Reshaping a nanobody against a bacterial Rieske domain protein

The site on this bacterial Rieske domain-containing protein posed a problem of mixed chemistry. Built almost entirely from loops, it set acidic side chains and an arginine among valines, prolines, hydroxyl groups and exposed backbone. A binder had to cover the small nonpolar patches without leaving the polar groups between them short of partners.

The target sequence: MSVQFPLTNLLPNRGVAALLPGDVQVAVFRTSDDRVYALSNIDPFSRAAVMSRGIVGDRDGVPVAVSPMHKNAFDLRTGVCVDDPEVSLAVFPVRVDAGMVMVGAP

The starting nanobody: QVQLVESGGGLAQAGGSLRLSCAASGRTSSVNLMAWFRQPPGKEREFVAAGAWSVGRTYYADSVKGRFTISRDNAKNTVYLQMNSLKPEDTAVYYCAARPPGGSLTDYDGLYWGQGTQVTVSS

Folding the sequences together gives this model.
């Protein structure tokens, strides 16, 4: 249960949306240090499928994606909202192998 | 499947301490975050603390920051909640939860749960 796409489709400090089987929308982010992360594309506050358009940033050494629906920052590694830890995005396995981003199954 | 068993609950005096344990068994390598929740009498289950030790992160509800500490013993697959400076408001059933890949702390049906352990704090 996975999808893959070329790493060149995912620019540093950007996100892209991917669709896993079962209509599971995933936001895949790439940080400036070339690590990749996969979270739910559904913003839990607005319920809109917008997280892939979020701003990739850093809060005190913690890599975050900031929802475009305003201000909520989510820890890219854990999916937890930094300012409201009872709220989180689902976290998905992701890796890069031979220039391909592989999202979903471990 | 992941099985979680809480222990360490009981009666404490206000200002006292308790340490809860959560023993995890089964396919624990697929779990990416462990958490504690609690359900006070007559109230909804609420978040207490979470740990993602593979990335060195812990999280706490505002109501317990500075008083409670979540920790883990990797050798035993046991997660702890050290509860200091207990207050009567901390009275609740405490639940251990484990988050698999694709899970979310806001979607309780996607988590593995323990059966809960009662903590009662008297004044």
């Amino acid at each position: 249960m996975s999808v893959q796409f070329p790493l060149t489709n995912l620019l540093p400090n950007r996100g892209v949306a991917a669709l896993l089987p079962g209509d599971v929308q995933v936001a895949v982010f790439r940080t400036s240090d070339d690590r990749v992360y996969a979270l739910s594309n559904i913003d839990p506050f607005s319920r809109a499928a917008v997280m892939s358009r979020g701003i990739v940033g850093d809060r005190d050494g913690v890599p975050v994606a900031v929802s475009p629906m305003h201000k909520n920052a989510f820890d890219l590694r854990t999916g937890v909202c930094v300012d409201d830890p009872e709220v989180s995005l689902a976290v998905f396995p992701v890796r890069v192998d031979a220039g391909m981003v592989m999202v979903g199954a471990p | 499947q992941v099985q979680l068993v809480e222990s360490g609950g009981g009666l404490a005096q206000a200002g006292g301490s308790l340490r809860l344990s959560c023993a995890a068994s089964g396919r624990t390598s697929s779990v990416n975050l462990m958490a504690w929740f609690r359900q006070p009498p007559g109230k909804e289950r609420e978040f207490v603390a979470a740990g993602a030790w593979s990335v060195g992160r812990t999280y706490y509800a505002d109501s317990v920051k500075g008083r409670f500490t979540i920790s883990r013993d990797n050798a035993k697959n046991t997660v702890y909640l050290q509860m200091n400076s207990l207050k009567p408001e901390d009275t609740a059933v405490y639940y251990c939860a484990a988050r698999p890949p694709g899970g979310s702390l806001t979607d309780y049906d996607g988590l593995y749960w323990g059966q809960g352990t009662q903590v009662t704090v008297s004044s």

All structures and outcomes here were computed by a predictive model, and none was measured in an assay. Residues are numbered sequentially along each chain, without an antibody numbering scheme.

At the start, the nanobody's framework Phe47 lay against target Pro85 and Glu86, CDR2 covered the region around target Asp75 and Thr78, and CDR3 followed the target stretch from Val87 to Pro93. Each mutant was made from the best sequence at that point, the working design.

Introduced into this binder, R57V and G103S were a predicted improvement for binding. In CDR2, Arg57 had rested on target Val62 and formed a salt bridge with Asp75, but it also sat close to the target's Arg77. Valine only grazed the surface, so relief of that repulsion may have outweighed the lost bridge. In CDR3, Ser103 made as little contact as the glycine, while neighboring Ser104 exchanged its hydrogen bonds to target Ser88 for packing on Leu89. Neither substitution could be credited alone, and both entered the working design.

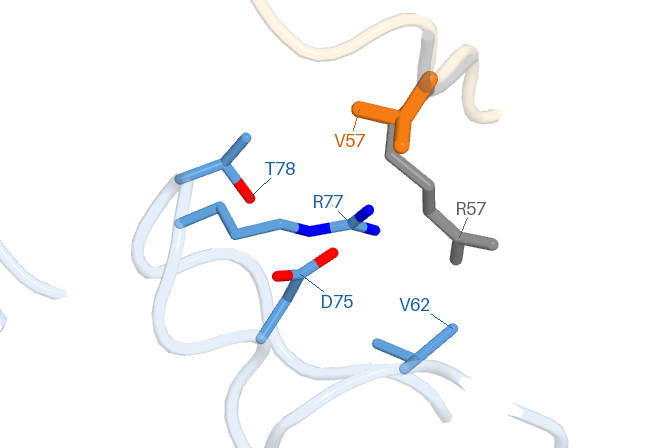
R57V beside target Val62, Asp75, Arg77 and Thr78, with the old side chain gray, the new one orange and target residues blue. Each close-up shows one of several predicted models, with close polar atoms joined by dashes; the description keeps to bonds found in a majority of the models.

The R99M and G102P mutant was predicted to bind far less strongly. Both CDR3 positions had held target backbone, Arg99 by a hydrogen bond to Thr78 and Gly102 by a main-chain bond to Val91. The mutant could not be placed reliably, but methionine lacks arginine's hydrogen-bond donors and proline has no amide hydrogen, so both links were plausibly at risk.

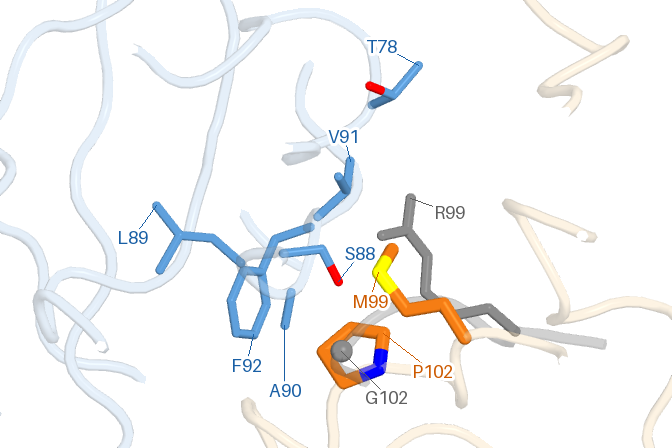
R99M and G102P with target Thr78 and the stretch from Ser88 to Phe92.

With N32D applied, modelled binding was essentially maintained. This CDR1 residue only brushed target Val91 as either asparagine or aspartate, which probably left the new charge with little to act on. The working design kept Asn32.

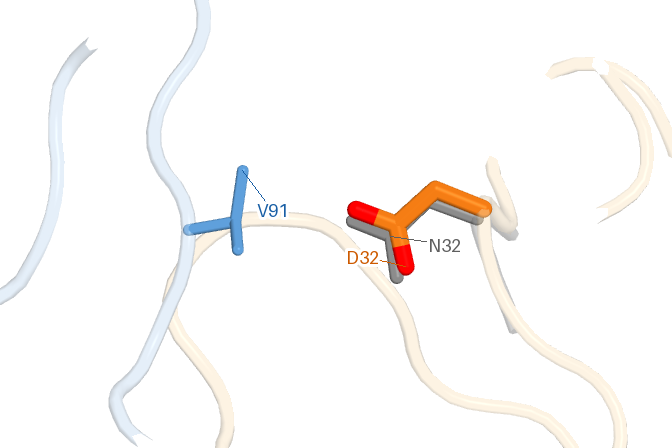
N32D next to target Val91.

For R99Y, the computed verdict was unfavorable. Tyrosine gave up the hydrogen bond to the target's Thr78 backbone and scarcely reached Ser88. Binder Leu105 gained packing on target Glu86 and Ser88, but that apparently could not replace a long, flexible donor.

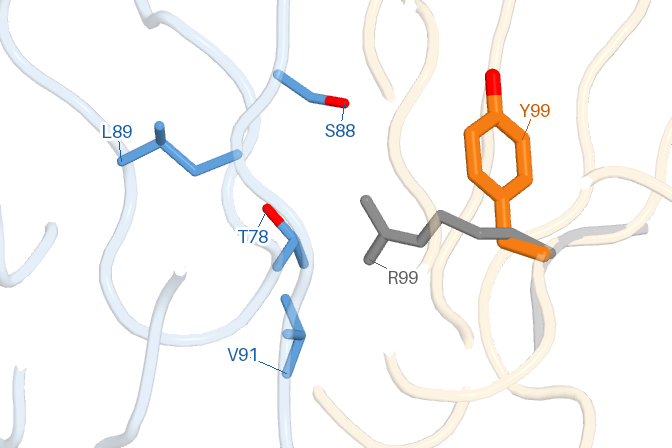
R99Y with target Thr78, Ser88, Leu89 and Val91.

Introduced together, V55T and R99Y were a large setback for predicted binding, and no dependable pose emerged. Val55 in CDR2 had leaned on target Arg77, and threonine put a hydroxyl in place of one of its methyl groups. The result was poorer than for R99Y alone, suggesting that this polarity added a cost, at least once binder Arg99 was gone.

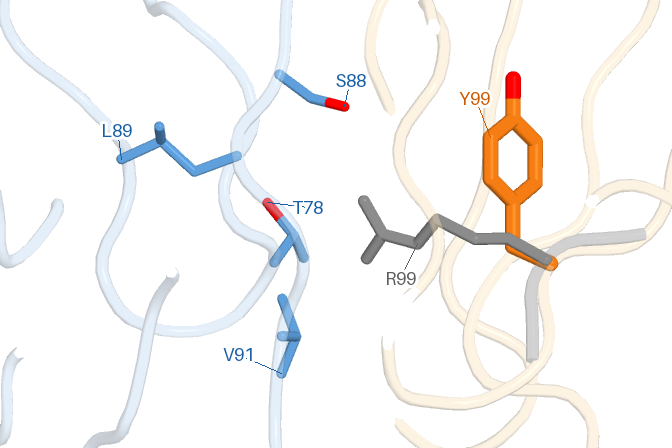
The R99Y substitution of the double mutant, near target Thr78, Ser88, Leu89 and Val91.

The N32S and L33Y mutant was expected to bind much more weakly. These CDR1 residues had made only glancing contact, Asn32 with target Val91 and Leu33 with target Val80. Tyrosine may have been too bulky there, but the complex was too uncertain to show it, and the old contacts did not explain the loss.

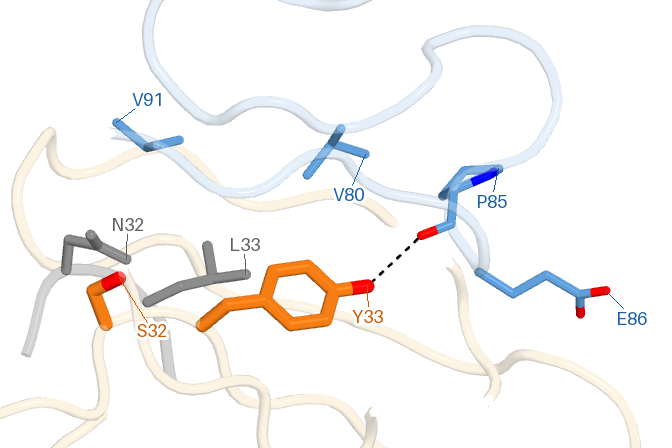
L33Y and N32S with target Val80, Pro85, Glu86 and Val91.

With Y59R and S104I applied, predicted binding was sharply reduced, leaving no trustworthy arrangement of the chains. Tyr59 in CDR2 had done two jobs, hydrogen bonding to target Asp75 and Thr78 while packing against Thr78, Val80 and Pro85. Arginine would struggle to reproduce that combination of ring and hydroxyl. Isoleucine also added branched bulk where binder Ser104 met target Leu89, so either change could have been responsible.

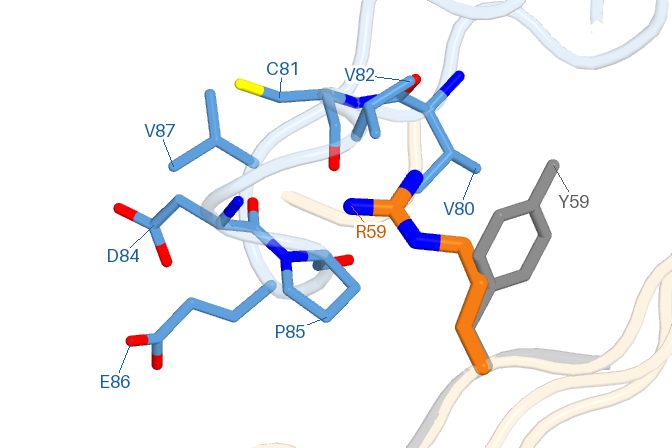
Y59R laid onto the earlier design's pose, near target Val80, Asp84, Pro85 and Glu86.

For L105F, the modelled verdict was neutral. This CDR3 residue bonded to target Ser88 through its own backbone, and the bond survived the change of side chain. The ring added packing on target Glu86 without evident benefit, and Leu105 stayed.

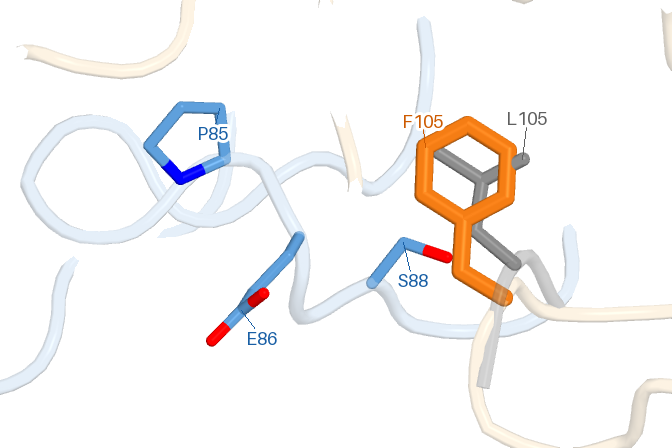
L105F beside target Pro85, Glu86 and Ser88.

Put into the working design, N32R and S104D were a major predicted setback. One placed a long cation at the edge of the interface near target Val91, and the other put a carboxylate where serine had packed on target Leu89. Stripping water from a charge beside leucine would be costly, although without a reliable pose that remained a guess.

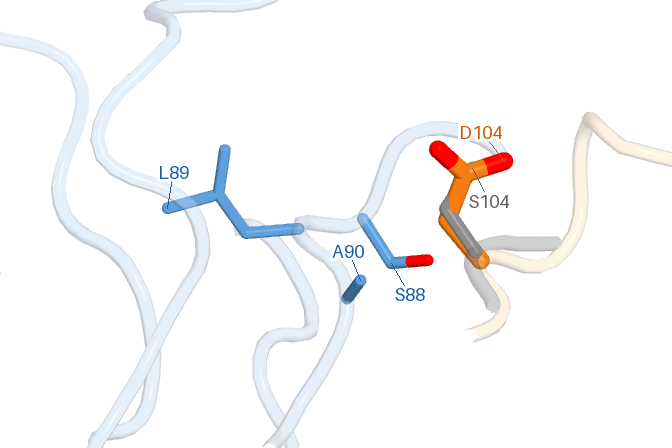
S104D with target Ser88, Leu89 and Ala90.

The V55L and P101D mutant was computed to bind about as strongly as the working design. Leu55 still met target Arg77 and Asp101 still met target Pro93, but the nanobody shifted. Its Leu33, Phe37 and Val57 picked up target Val80, Glu86 and Arg77, respectively. Meanwhile its Tyr59 left target Pro85, Ser104 left target Leu89, and Leu105 lost the bond to target Ser88. Gains and losses seemed to cancel, and neither substitution was kept.

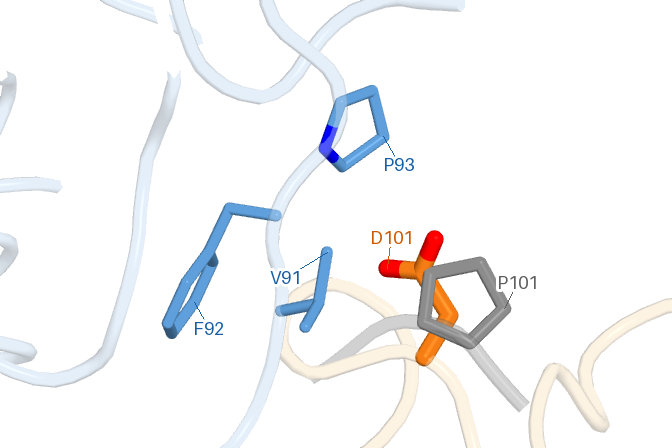
P101D near target Val91, Phe92 and Pro93.

With N32L and G102Y applied, binding was predicted to be reduced. Leu32 now packed on target Val91, Tyr102 on target Phe92 and Pro93, and Ser104 on target Ser88. However, the main-chain bond from binder Gly102 to target Val91 disappeared, as did the contact of binder Pro101 with target Pro93. The added packing was apparently worth less than the close backbone approach that glycine allowed.

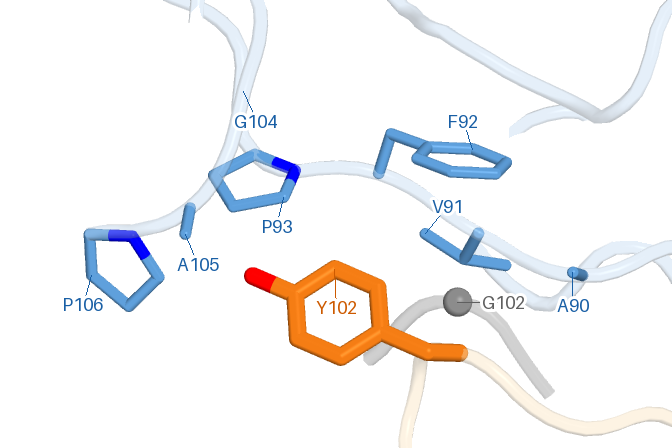
G102Y with target Ala90, Val91, Phe92 and Pro93.

For S104A and T106H, the computed verdict was strongly favorable. His106 kept threonine's packing on target Val87 and added a hydrogen bond to the Ser88 backbone, while binder Arg99 gained its own bond to that serine. Ala104 drew away from target Leu89, and binder Pro101 lost its packing on target Pro93. Better hydrogen bonding around target Ser88 was a likely explanation, though the two substitutions were not separated. Both were carried forward.

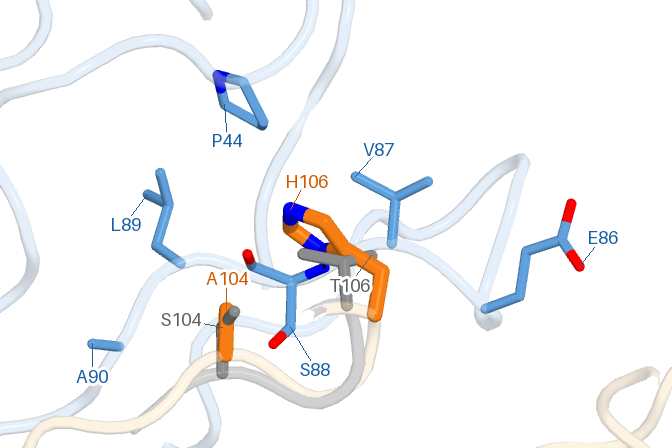
T106H and S104A with target Pro44 and the stretch from Glu86 to Ala90.

Introduced on its own, A104V was a severe setback for modelled binding. Alanine had only skimmed target Ser88 and Ala90, whereas valine pressed on Leu89 and Ala90. Binder His106 gained packing on target Ser88, but Arg99 lost its hydrogen bond to that residue. The branched side chain probably disturbed the seating of CDR3, trading a polar link for less useful contact.

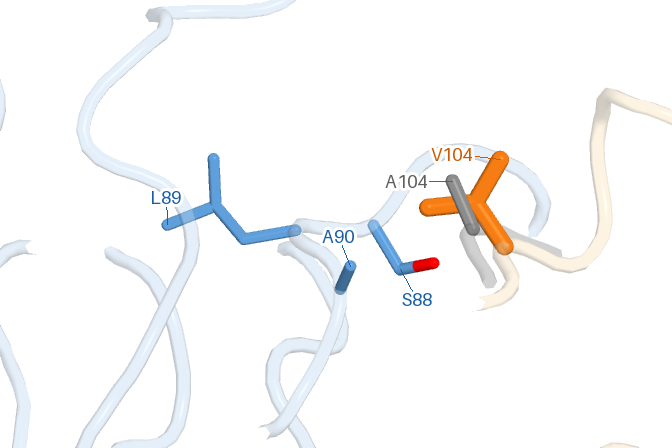
A104V beside target Ser88, Leu89 and Ala90.

The Y59D and A104L mutant was predicted to bind far less strongly, and its position on the target was uncertain. Aspartate removed the ring that had covered target Thr78, Val80 and Pro85, and would bring negative charge toward Asp75. Leucine added bulk where valine had just fared badly, so both changes were suspect.

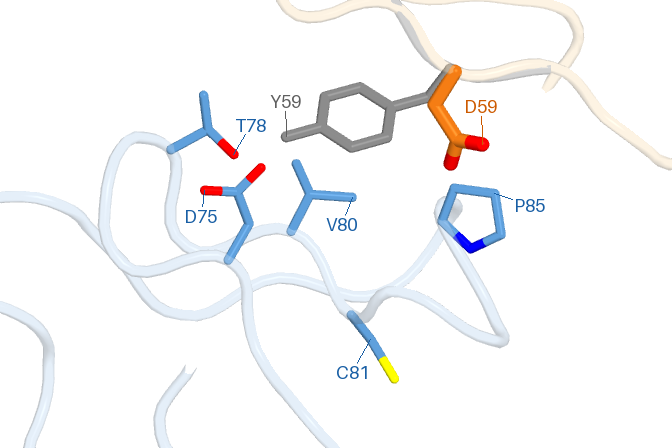
Y59D laid onto the earlier design's pose, with target Asp75, Thr78, Val80 and Pro85.

With H106F applied, computed binding was greatly reduced. Phenylalanine kept contact with target Val87 and reached Pro44, and binder Leu33 and Pro101 gained packing on target Thr78 and Pro93. Its ring, however, could not hydrogen bond to the target's Ser88 backbone. Histidine's value therefore seemed to lie in its polar nitrogen more than in its aromatic surface.

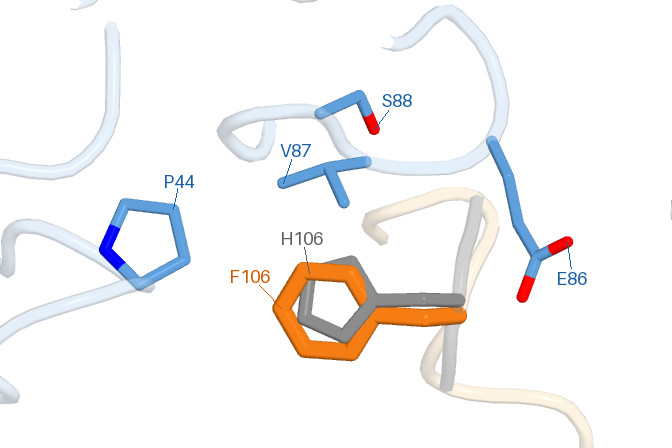
H106F among target Pro44, Glu86, Val87 and Ser88.

For S103G and H106A, the predicted verdict was strongly unfavorable. Binder position 103 stayed marginal as either residue. Ala106 was too short to pack on target Val87 or bond to the Ser88 backbone, and binder Arg99 also let go of that serine. The contacts pointed to the truncation at 106, although glycine could also have loosened the loop.

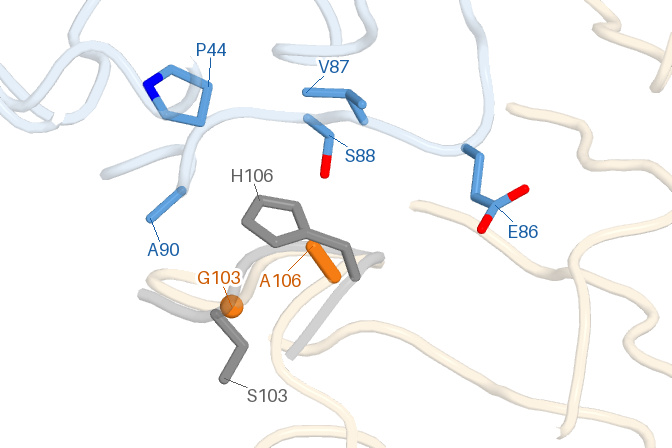
H106A and S103G with target Pro44, Glu86, Val87, Ser88 and Ala90.

Introduced as a pair, N32F and G102N were a large setback for expected binding. Phe32 went beyond asparagine's light touch to lie on target Thr78 and Val91. Asn102 met target Phe92 but lost the main-chain bond to Val91, which paired with binder Pro101 instead. That slip suggested a rearranged CDR3, whether from losing glycine or from crowding by the new ring.

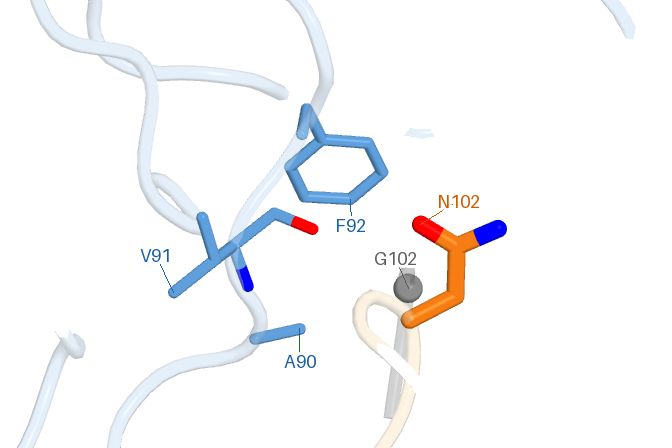
G102N beside target Ala90, Val91 and Phe92.

The H106Q mutant was predicted to bind more strongly. Glutamine preserved both the packing on target Val87 and the bond to the Ser88 backbone, and binder Arg99 gained a hydrogen bond to the backbone of target Leu89. A flexible amide may have met the same needs as histidine while letting the loop settle better. Gln106 joined the working design.

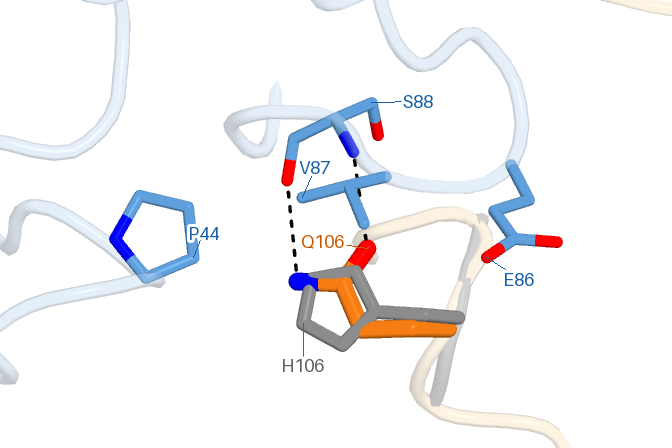
H106Q among target Pro44, Glu86, Val87 and Ser88.

With A104H applied, modelled binding was reduced. Histidine packed against target Leu89 and Ala90, which alanine had hardly touched. No lost contact accounted for the decline, but as with valine, filling this space seemed to cost more than it returned. Ala104 was retained.

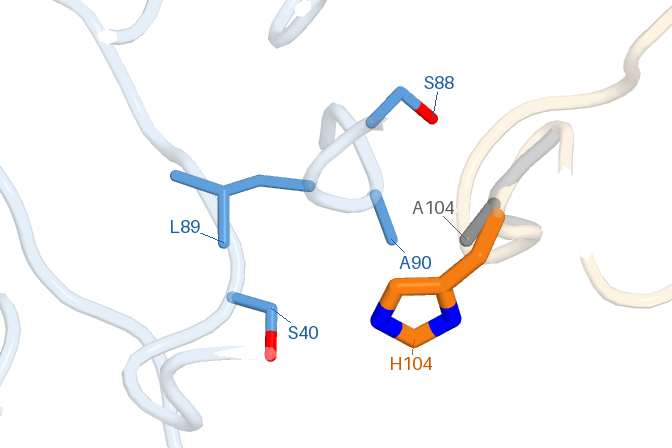
A104H with target Ser40, Ser88, Leu89 and Ala90.

The best design overall carried R57V, G103S, S104A and T106Q, the last reached by way of histidine. Its interface was modelled with confidence, and its predicted binding was far better than that of the starting nanobody.

The final sequence: QVQLVESGGGLAQAGGSLRLSCAASGRTSSVNLMAWFRQPPGKEREFVAAGAWSVGVTYYADSVKGRFTISRDNAKNTVYLQMNSLKPEDTAVYYCAARPPGSALQDYDGLYWGQGTQVTVSS

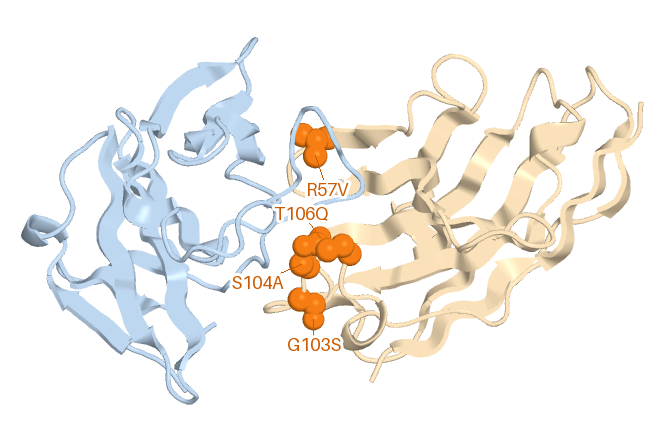
The whole final complex, with the target pale blue, the binder pale orange and the side chains that differ from the start as orange spheres.

Taken together, the predictions favored a binder that satisfied the target's exposed backbone and hydroxyl groups. In CDR3 that meant a long donor, Arg99, reaching target Thr78, Ser88 and Leu89, and a polar side chain at 106, best of all glutamine among those tried, that could lie on target Val87 while bonding to the Ser88 backbone. The binder's own main chain contributed through Gly102 to target Val91 and through position 105, leucine or phenylalanine, to target Ser88. In CDR2, Tyr59 supplied both ring and hydroxyl around target Asp75, Thr78, Val80 and Pro85, an aliphatic residue at 55 rested on target Arg77, and position 57 did without a positive charge. Framework Phe47 covered target Pro85 and Glu86 but was never varied.

The predictions also favored keeping binder position 104 small, and they went against every mutant that replaced Tyr59, Arg99 or Gly102, though most of those carried a second substitution. Above all, they argued against adding bulk for extra packing at the expense of a hydrogen bond to the target's Thr78, Ser88 or Val91.